A phenylalanine on a helix of the bacterial ribonuclease VapC marks the site studied here, a patch of nonpolar side chains bordered by charged ones. The binder is a helical miniprotein of 76 residues.

Target sequence: MKRLNDKAYLLDTSAIFAFTDNEEGADLVEDLLARAKKKEISLHISKMTAMEIYYVSLQEGDEREAHDRLLLVRALPVVELPLDDDLVLPAARFKGRWKVSVADAWIAATAAVRDLTLIHKDPEFERLKEGVSLLSLPYKPKKRR

Starting binder sequence: MTREELEELMEELLDLMERVIEALKNGEPDPRLVAELQYLLDKGMKVREEVGSTKRSDRILRVAENVIEEFRAALQ

This is the structural model for those sequences.
């Protein structure tokens, strides 16, 4: 049964890319964006996601492309959340207790502390399901060679 | 129509979207800005059909389409 209080979401970097690159799962993100415009839900990203979009874009292209992709995200109906002091210990606990990246630990901590459901397309977040509310977009498990 | 024409349209569309973002900080959008956004979006999508897409053009056009939806109530 779906939870009625899932009105506030945090979009992981992978969910943003699913939308902008029209990957599998993009339809769910598109629906969330439409509902956020109507003020039916609230959508958020972490400042850590802005950092990730920039460095991924530098790796794939150049600084102009990185600026462009941040501009595109800023055009979406999302609120950017800061990396506040009250996230330090929660992020450290995620990093220390589960095998996840530092960036994922901060993003998970933001979702947990702000009572947001974390939307993602990154199987590493499934390791954190005991500490944060998750909603995964479609992805293929890596089971065969 | 050419691949270079598509890229030029993408630069124009990005410049326009930056102005849209700035206008949103000040409240109500200028209807002329929204009309120009719609025009460039339509033209970009047509040129893409003729010359083929790139990841860059697909991202820009997809976000521009999403942005224009937010402004449609302002055109009424």
């Amino acid at each position: 049964m779906k939870r009625l209080n899932d009105k506030a979401y945090l979009l992981d970097t992978s969910a943003i890319f699913a939308f902008t690159d029209n990957e599998e799962g993009a339809d769910l993100v598109e629906d969330l964006l439409a509902r956020a415009k109507k003020k039916e839900i609230s959508l958020h990203i972490s400042k850590m996601t802005a950092m990730e979009i920039y460095y991924v874009s530098l790796q794939e292209g150049d600084e102009r492309e990185a600026h462009d992709r941040l501009l595109l995200v800023r055009a979406l109906p999302v609120v950017e959340l800061p990396l506040d002091d009250d996230l330090v210990l929660p992020a450290a606990r995620f990093k220390g207790r589960w095998k996840v990246s530092v960036a994922d630990a901060w993003i998970a901590a933001t979702a947990a502390v702000r009572d947001l459901t974390l939307i993602h397309k990154d199987p590493e977040f499934e390791r954190l399901k005991e500490g944060v509310s998750l909603l995964s977009l479609p992805y293929k498990p890596k089971k065969r060679r | 129509m050419t691949r270079e024409e598509l890229e030029e349209l993408m630069e124009e569309l990005l410049d326009l979207m930056e102005r849209v973002i700035e206008a949103l900080k000040n409240g109500e959008p200028d209807p002329r800005l929204v009309a120009e956004l719609q025009y460039l979006l339509d033209k970009g999508m047509k040129v893409r059909e003729e010359v083929g897409s790139t990841k860059r053009s697909d991202r820009i056009l997809r976000v521009a389409e999403n942005v224009i939806e937010e402004f449609r109530a302002a055109l009424q």

All structures and binding effects come from computation, and none was measured experimentally.

The starting binder uses helices 1 and 3. Its L14, M17, E18, I21, V63 and V67 cover the target's L71, L72 and A75, while its R62 and N66 lie against that phenylalanine, F19. Binder E11, R56, R59, R62 and E69 form salt bridges around this patch. Each design is built on the current lead, initially the starting binder, and compared with it.

## Design 1: positions 63, 66 and 69

V63M+N66E+E69Q greatly reduces predicted binding. In the lead, V63 rests on target L72, N66 touches F19 and hydrogen-bonds to K37, and E69 pairs with K37. The changes lengthen a packed side chain and move a negative charge toward F19, but the variant has no reliable pose from which to separate their effects.

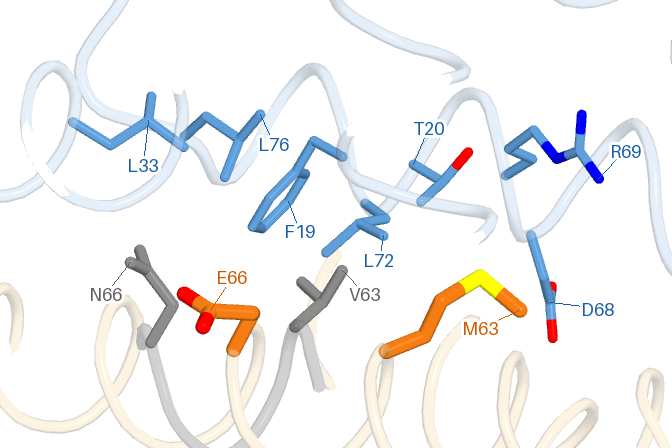
N66E and V63M near target F19, L33 and L72, with old side chains in gray, new ones in orange and target residues in blue. Throughout, dashed lines are the polar contacts of just the one model drawn; the text goes by what most predictions agree on, which may be fewer bonds.

## Design 2: position 62

R62W is strongly disfavored by the calculation. R62 lies against target F19, T20 and N22, hydrogen-bonds to the F19 backbone and forms a salt bridge with E30. Tryptophan instead meets L33, L76 and P77 in a shifted pose, which also separates binder R59 from target D21. The new nonpolar contacts apparently cannot replace the arginine's polar anchoring.

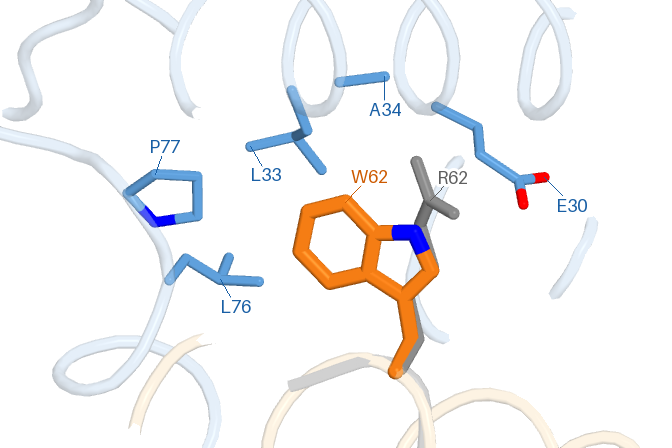
R62W near target E30, L33, L76 and P77, with the old binder laid onto the new pose.

## Design 3: positions 62, 63 and 69

R62Y+V63A+E69R is predicted to destabilize the complex severely. No dependable binding mode emerges. Tyrosine lacks the charge that pairs R62 with target E30, alanine offers L72 less surface than valine, and R69 in the binder replaces the acidic partner of target K37 with a base. Any of these could contribute.

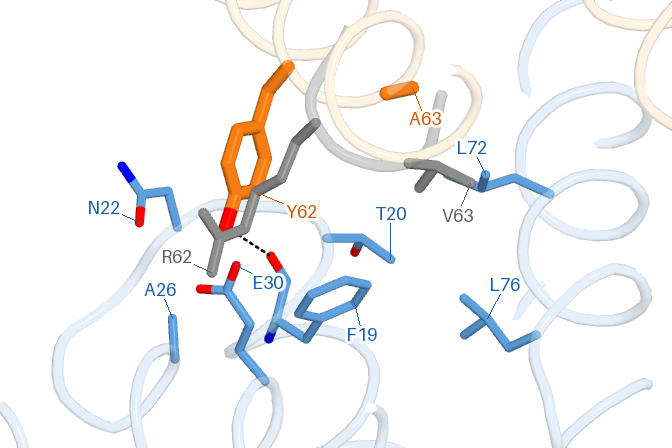
R62Y and V63A near target F19, E30 and L72.

## Design 4: position 14

L14D is far inferior by the score. L14, on helix 1, sits against target D68 and L72, and this single change leaves the binder's placement uncertain. Aspartate probably suits neither neighbor, since it brings a negative charge toward D68 and withdraws nonpolar cover from L72.

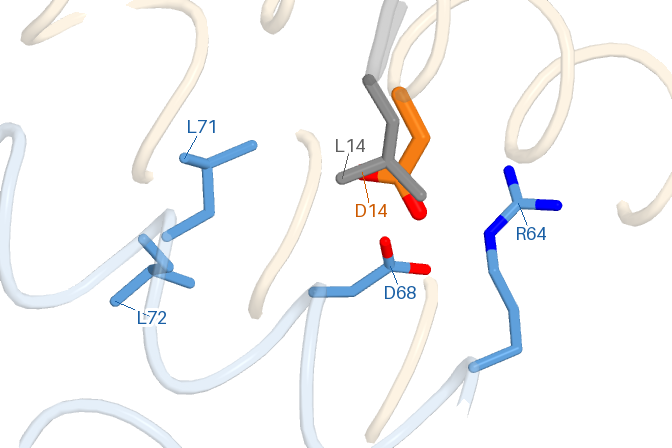
L14D near target R64, D68, L71 and L72.

## Design 5: positions 56, 59 and 62

With R56Y+R59Q+R62M, predicted binding is reduced. The lead's arginines form salt bridges with target acids: R56 with D68, R59 with D21, E60 and E65, and R62 with E30. In the shifted pose, Y56 rests on L72, Q59 and M62 touch F19, and Q59 hydrogen-bonds to its backbone. Binder E11 also loses target R64. Neutral side chains thus find contacts, but seemingly too little to offset the lost charge pairing.

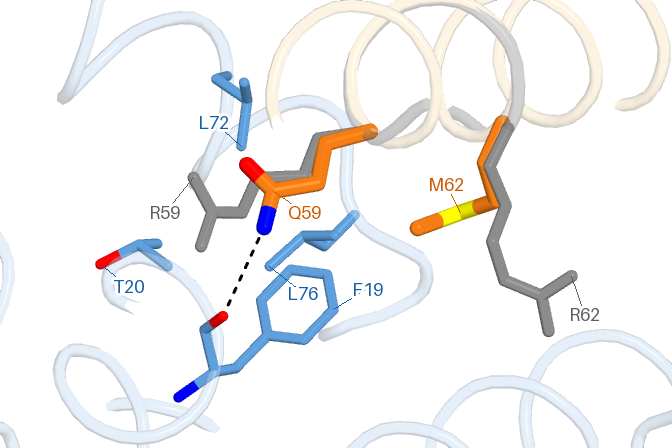
R59Q and R62M near target F19, T20 and L72, with the old binder laid onto the new pose.

## Design 6: positions 17, 56 and 63

The calculation heavily disfavors M17L+R56L+V63M. In the lead, M17 and V63 both touch target L72, and R56 pairs with D68. The variant cannot be placed with confidence. Its new residues are all nonpolar, so altered shape around L72 or the missing charge may be responsible.

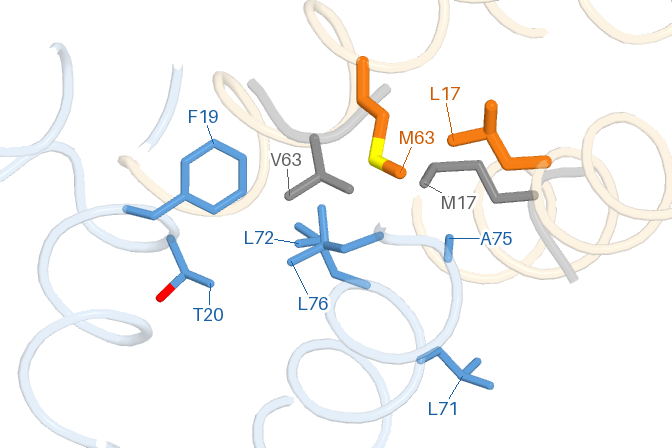
V63M and M17L near target L71, L72, A75 and L76.

## Design 7: positions 11, 59 and 69

E11R+R59K+E69N lowers predicted binding sharply, leaving no credible pose. E11 and E69 are the acidic partners of target R64 and K37, and both lose their negative charge. Lysine keeps the charge of R59 but lacks the broad guanidinium group suited to bridging D21, E60 and E65. The individual costs are unresolved.

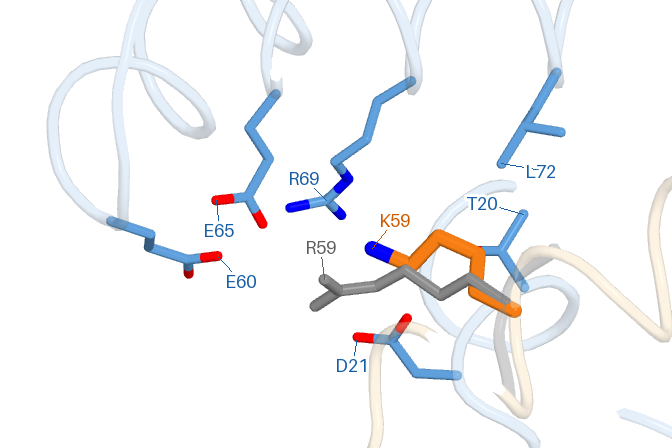
R59K near target D21, E60 and E65, with the variant laid onto the earlier design's pose.

## Design 8: positions 11, 14 and 18

E11K+L14W+E18Y ranks far below the current lead by the score. The original helix 1 residues meet target R64, D68, L71 and L72, but the variant has no well-defined position. Lysine would repel R64, and the aromatic rings may be too bulky for the surface that L14 and E18 cover.

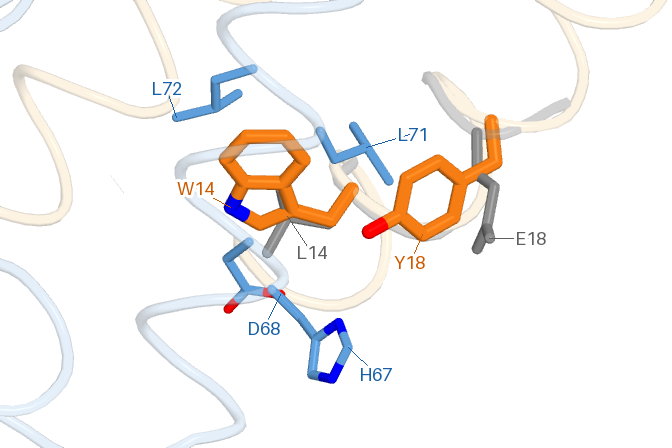
L14W and E18Y near target H67, D68, L71 and L72, with the variant laid onto the earlier design's pose.

## Design 9: positions 21, 59 and 69

A large destabilization is predicted for I21L+R59M+E69K. The new contacts cannot be read reliably. Methionine cannot form the salt bridges of R59, K69 would bring a like charge toward target K37, and leucine reshapes the side chain lying on L71 and A75. The charge changes are plausible causes, although neither is isolated.

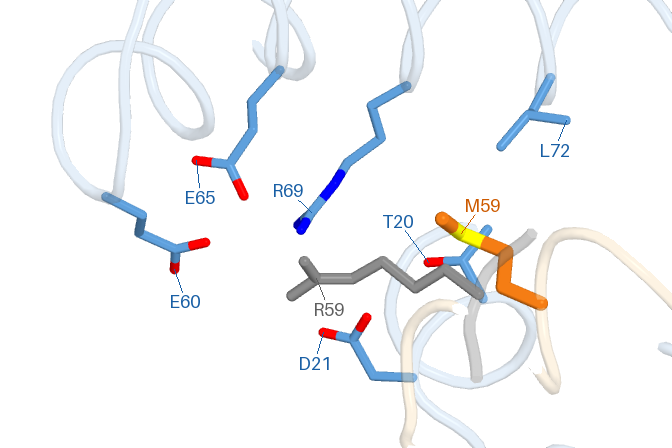
R59M near target D21, E60, E65 and R69.

## Design 10: position 11

E11R alone reduces predicted binding. The salt bridge from E11 to target R64 gives way to a close approach of two arginines. Elsewhere, binder R56 gains a salt bridge with E65, and I21 loses contact with L71. The result suggests that a negative charge suits this position, despite the nearby target D68.

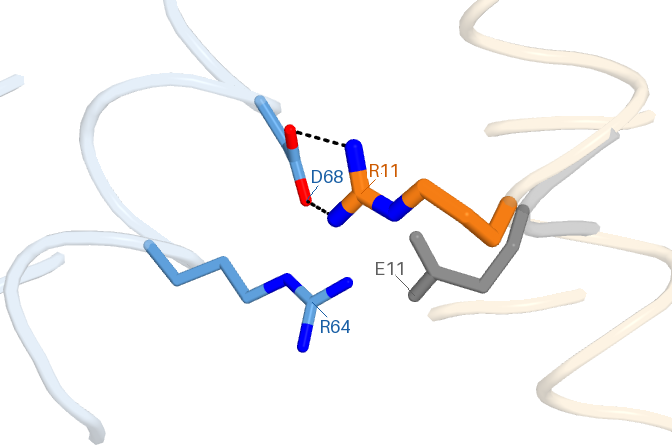
E11R near target R64 and D68.

## Design 11: position 11

E11D improves predicted binding and becomes the current lead. Aspartate keeps the salt bridge with target R64 without the close approach to D68 that glutamate makes, while binder M17 loosens its contact with L72. The shorter acid may preserve the attraction with less repulsion. Subsequent designs carry D11.

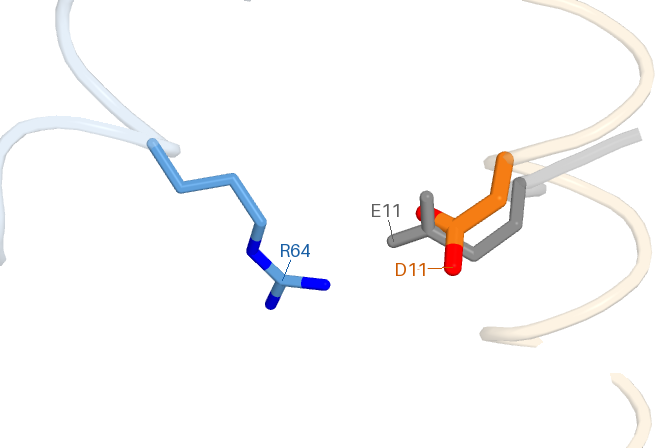
E11D beside target R64.

## Design 12: positions 17, 21 and 56

M17Q+I21V+R56G is strongly disfavored by the calculation and yields no trustworthy pose. In the current lead, M17 only grazes target L71 and L72, I21 rests on A75, and R56 pairs with D68. The changes reduce nonpolar surface and remove a salt bridge, and glycine may also weaken helix 3.

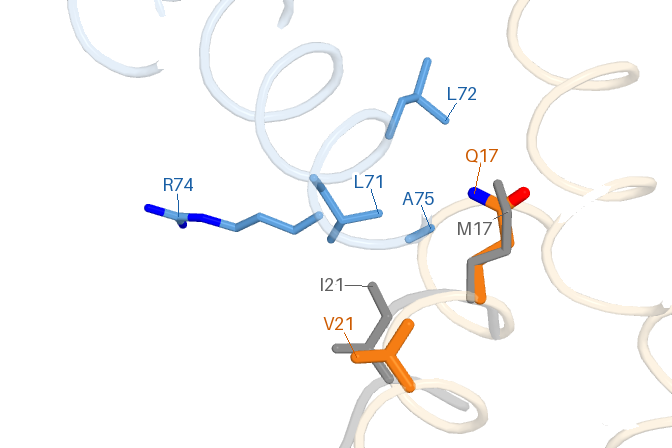
I21V and M17Q near target L71, L72 and A75, with the variant laid onto the earlier design's pose.

## Design 13: positions 62, 66 and 70

For R62Y+N66Q+E70H, predicted binding falls steeply. The lead's N66 and E70 both contact target K37, but the geometry of their replacements is unresolved. Tyrosine again removes the charge that pairs R62 with E30, consistent with the earlier substitutions there, though the accompanying changes may share the cost.

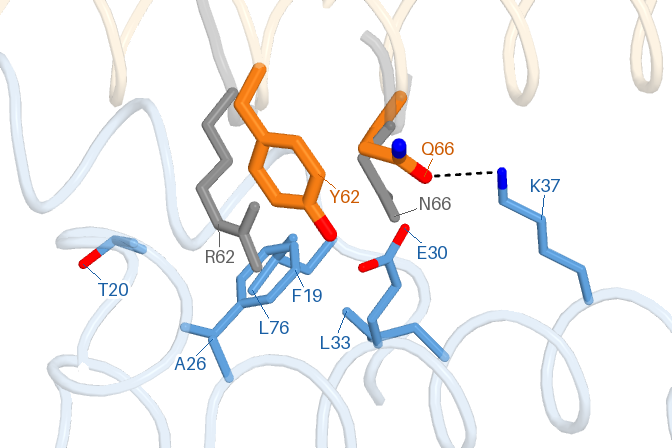
R62Y and N66Q near target F19, E30, L33 and K37.

## Design 14: positions 18, 59 and 70

E18D+R59Q+E70D is predicted to destabilize the complex greatly, and no clear docking position remains. Shortening E18 and E70 could withdraw them from target L71 and K37. Glutamine also gives up the salt bridges of R59, which in this lead reach D21 and E65. Each R59 replacement so far has come with other changes, so its importance is inferred.

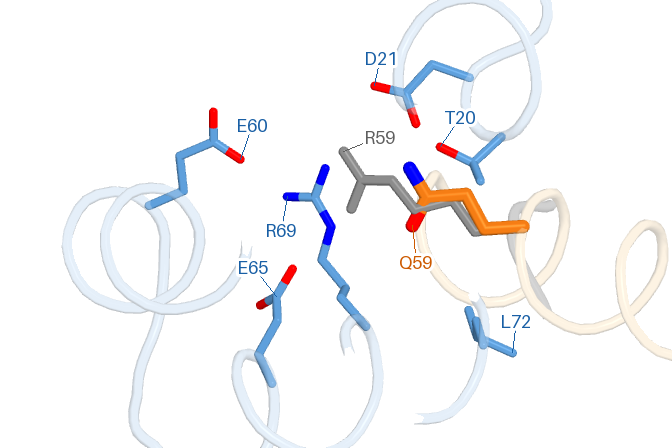
R59Q near target D21, E60 and E65, with the variant laid onto the earlier design's pose.

## Design 15: positions 24, 66 and 70

L24E+N66F+E70Q is superior by the score and becomes the current lead, retaining D11. F66 gives up the asparagine's hydrogen bonds to target K37 but extends its contact from F19 to E30, L33, A34, L76 and P77. E24 forms a salt bridge with K37, where leucine had no consistent partner, and Q70 touches A34 as well as K37. Binder M17 settles on L72 and A75, while V67 leaves A75 and E69 approaches the like-charged E30.

The ring plausibly fills a largely nonpolar pocket while E24 supplies K37 with a new partner, but no change can be credited alone. Unlike W62, which reaches part of the same pocket, F66 leaves R62 in place.

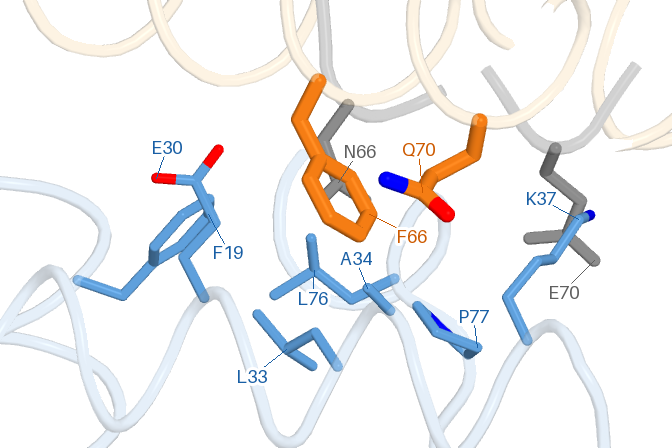
N66F and E70Q near target F19, L33, A34, K37, L76 and P77.

## Design 16: positions 25, 57 and 65

K25R+S57V+E65A leaves predicted binding essentially unchanged, and the changes are not kept. R25 hydrogen-bonds to the backbone of target R74, a residue that K25 only brushes. Binder positions 57 and 65 have no persistent target contact before or after. M17 loses L72 and D11 approaches D68, which may offset the added hydrogen bond.

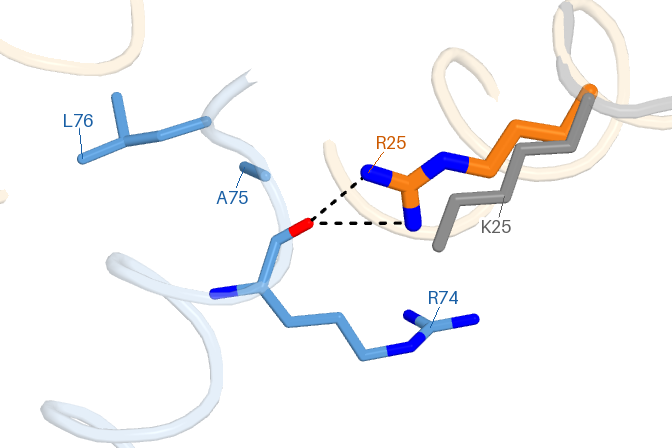
K25R near target R74, A75 and L76.

## What the predictions favor

The best design overall is design 15, which carries E11D+L24E+N66F+E70Q. Its modelled interface is confident, and its predicted binding is much improved over the starting binder.

Final binder sequence: MTREELEELMDELLDLMERVIEAEKNGEPDPRLVAELQYLLDKGMKVREEVGSTKRSDRILRVAEFVIEQFRAALQ

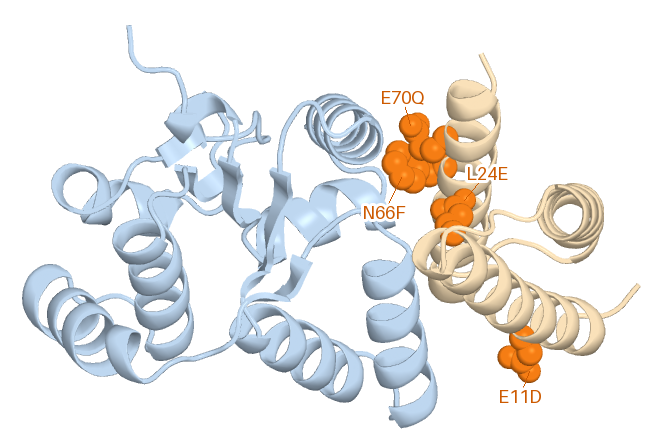
The final complex, with the target in pale blue, the binder in pale orange and side chains that differ from the start as orange spheres.

The predictions favor a nonpolar center with matched charges around it. Binder L14, M17, I21, I60 and V63 cover target L72 and A75, and E18 lies along L71. Position 14 has the most direct support, since an acid there is strongly disfavored. Phenylalanine at 66 fits among target F19, L33, A34, L76 and P77, in combination with an acid at 24 and glutamine at 70 beside K37.

At the border, the calculation prefers a short acid at binder position 11, facing target R64, and arginine at 62, reaching E30 and the F19 backbone. Arginines at 56 and 59 also appear worth keeping for target D68 and the D21, E60 and E65 cluster, although that evidence comes from combined changes.

The predictions argue against a positive charge at 11, a negative charge at 14, and trading the helix 3 arginines for neutral or aromatic side chains. Changing positions 25, 57 and 65 together, at or beyond the edge of the interface, offers no computed gain.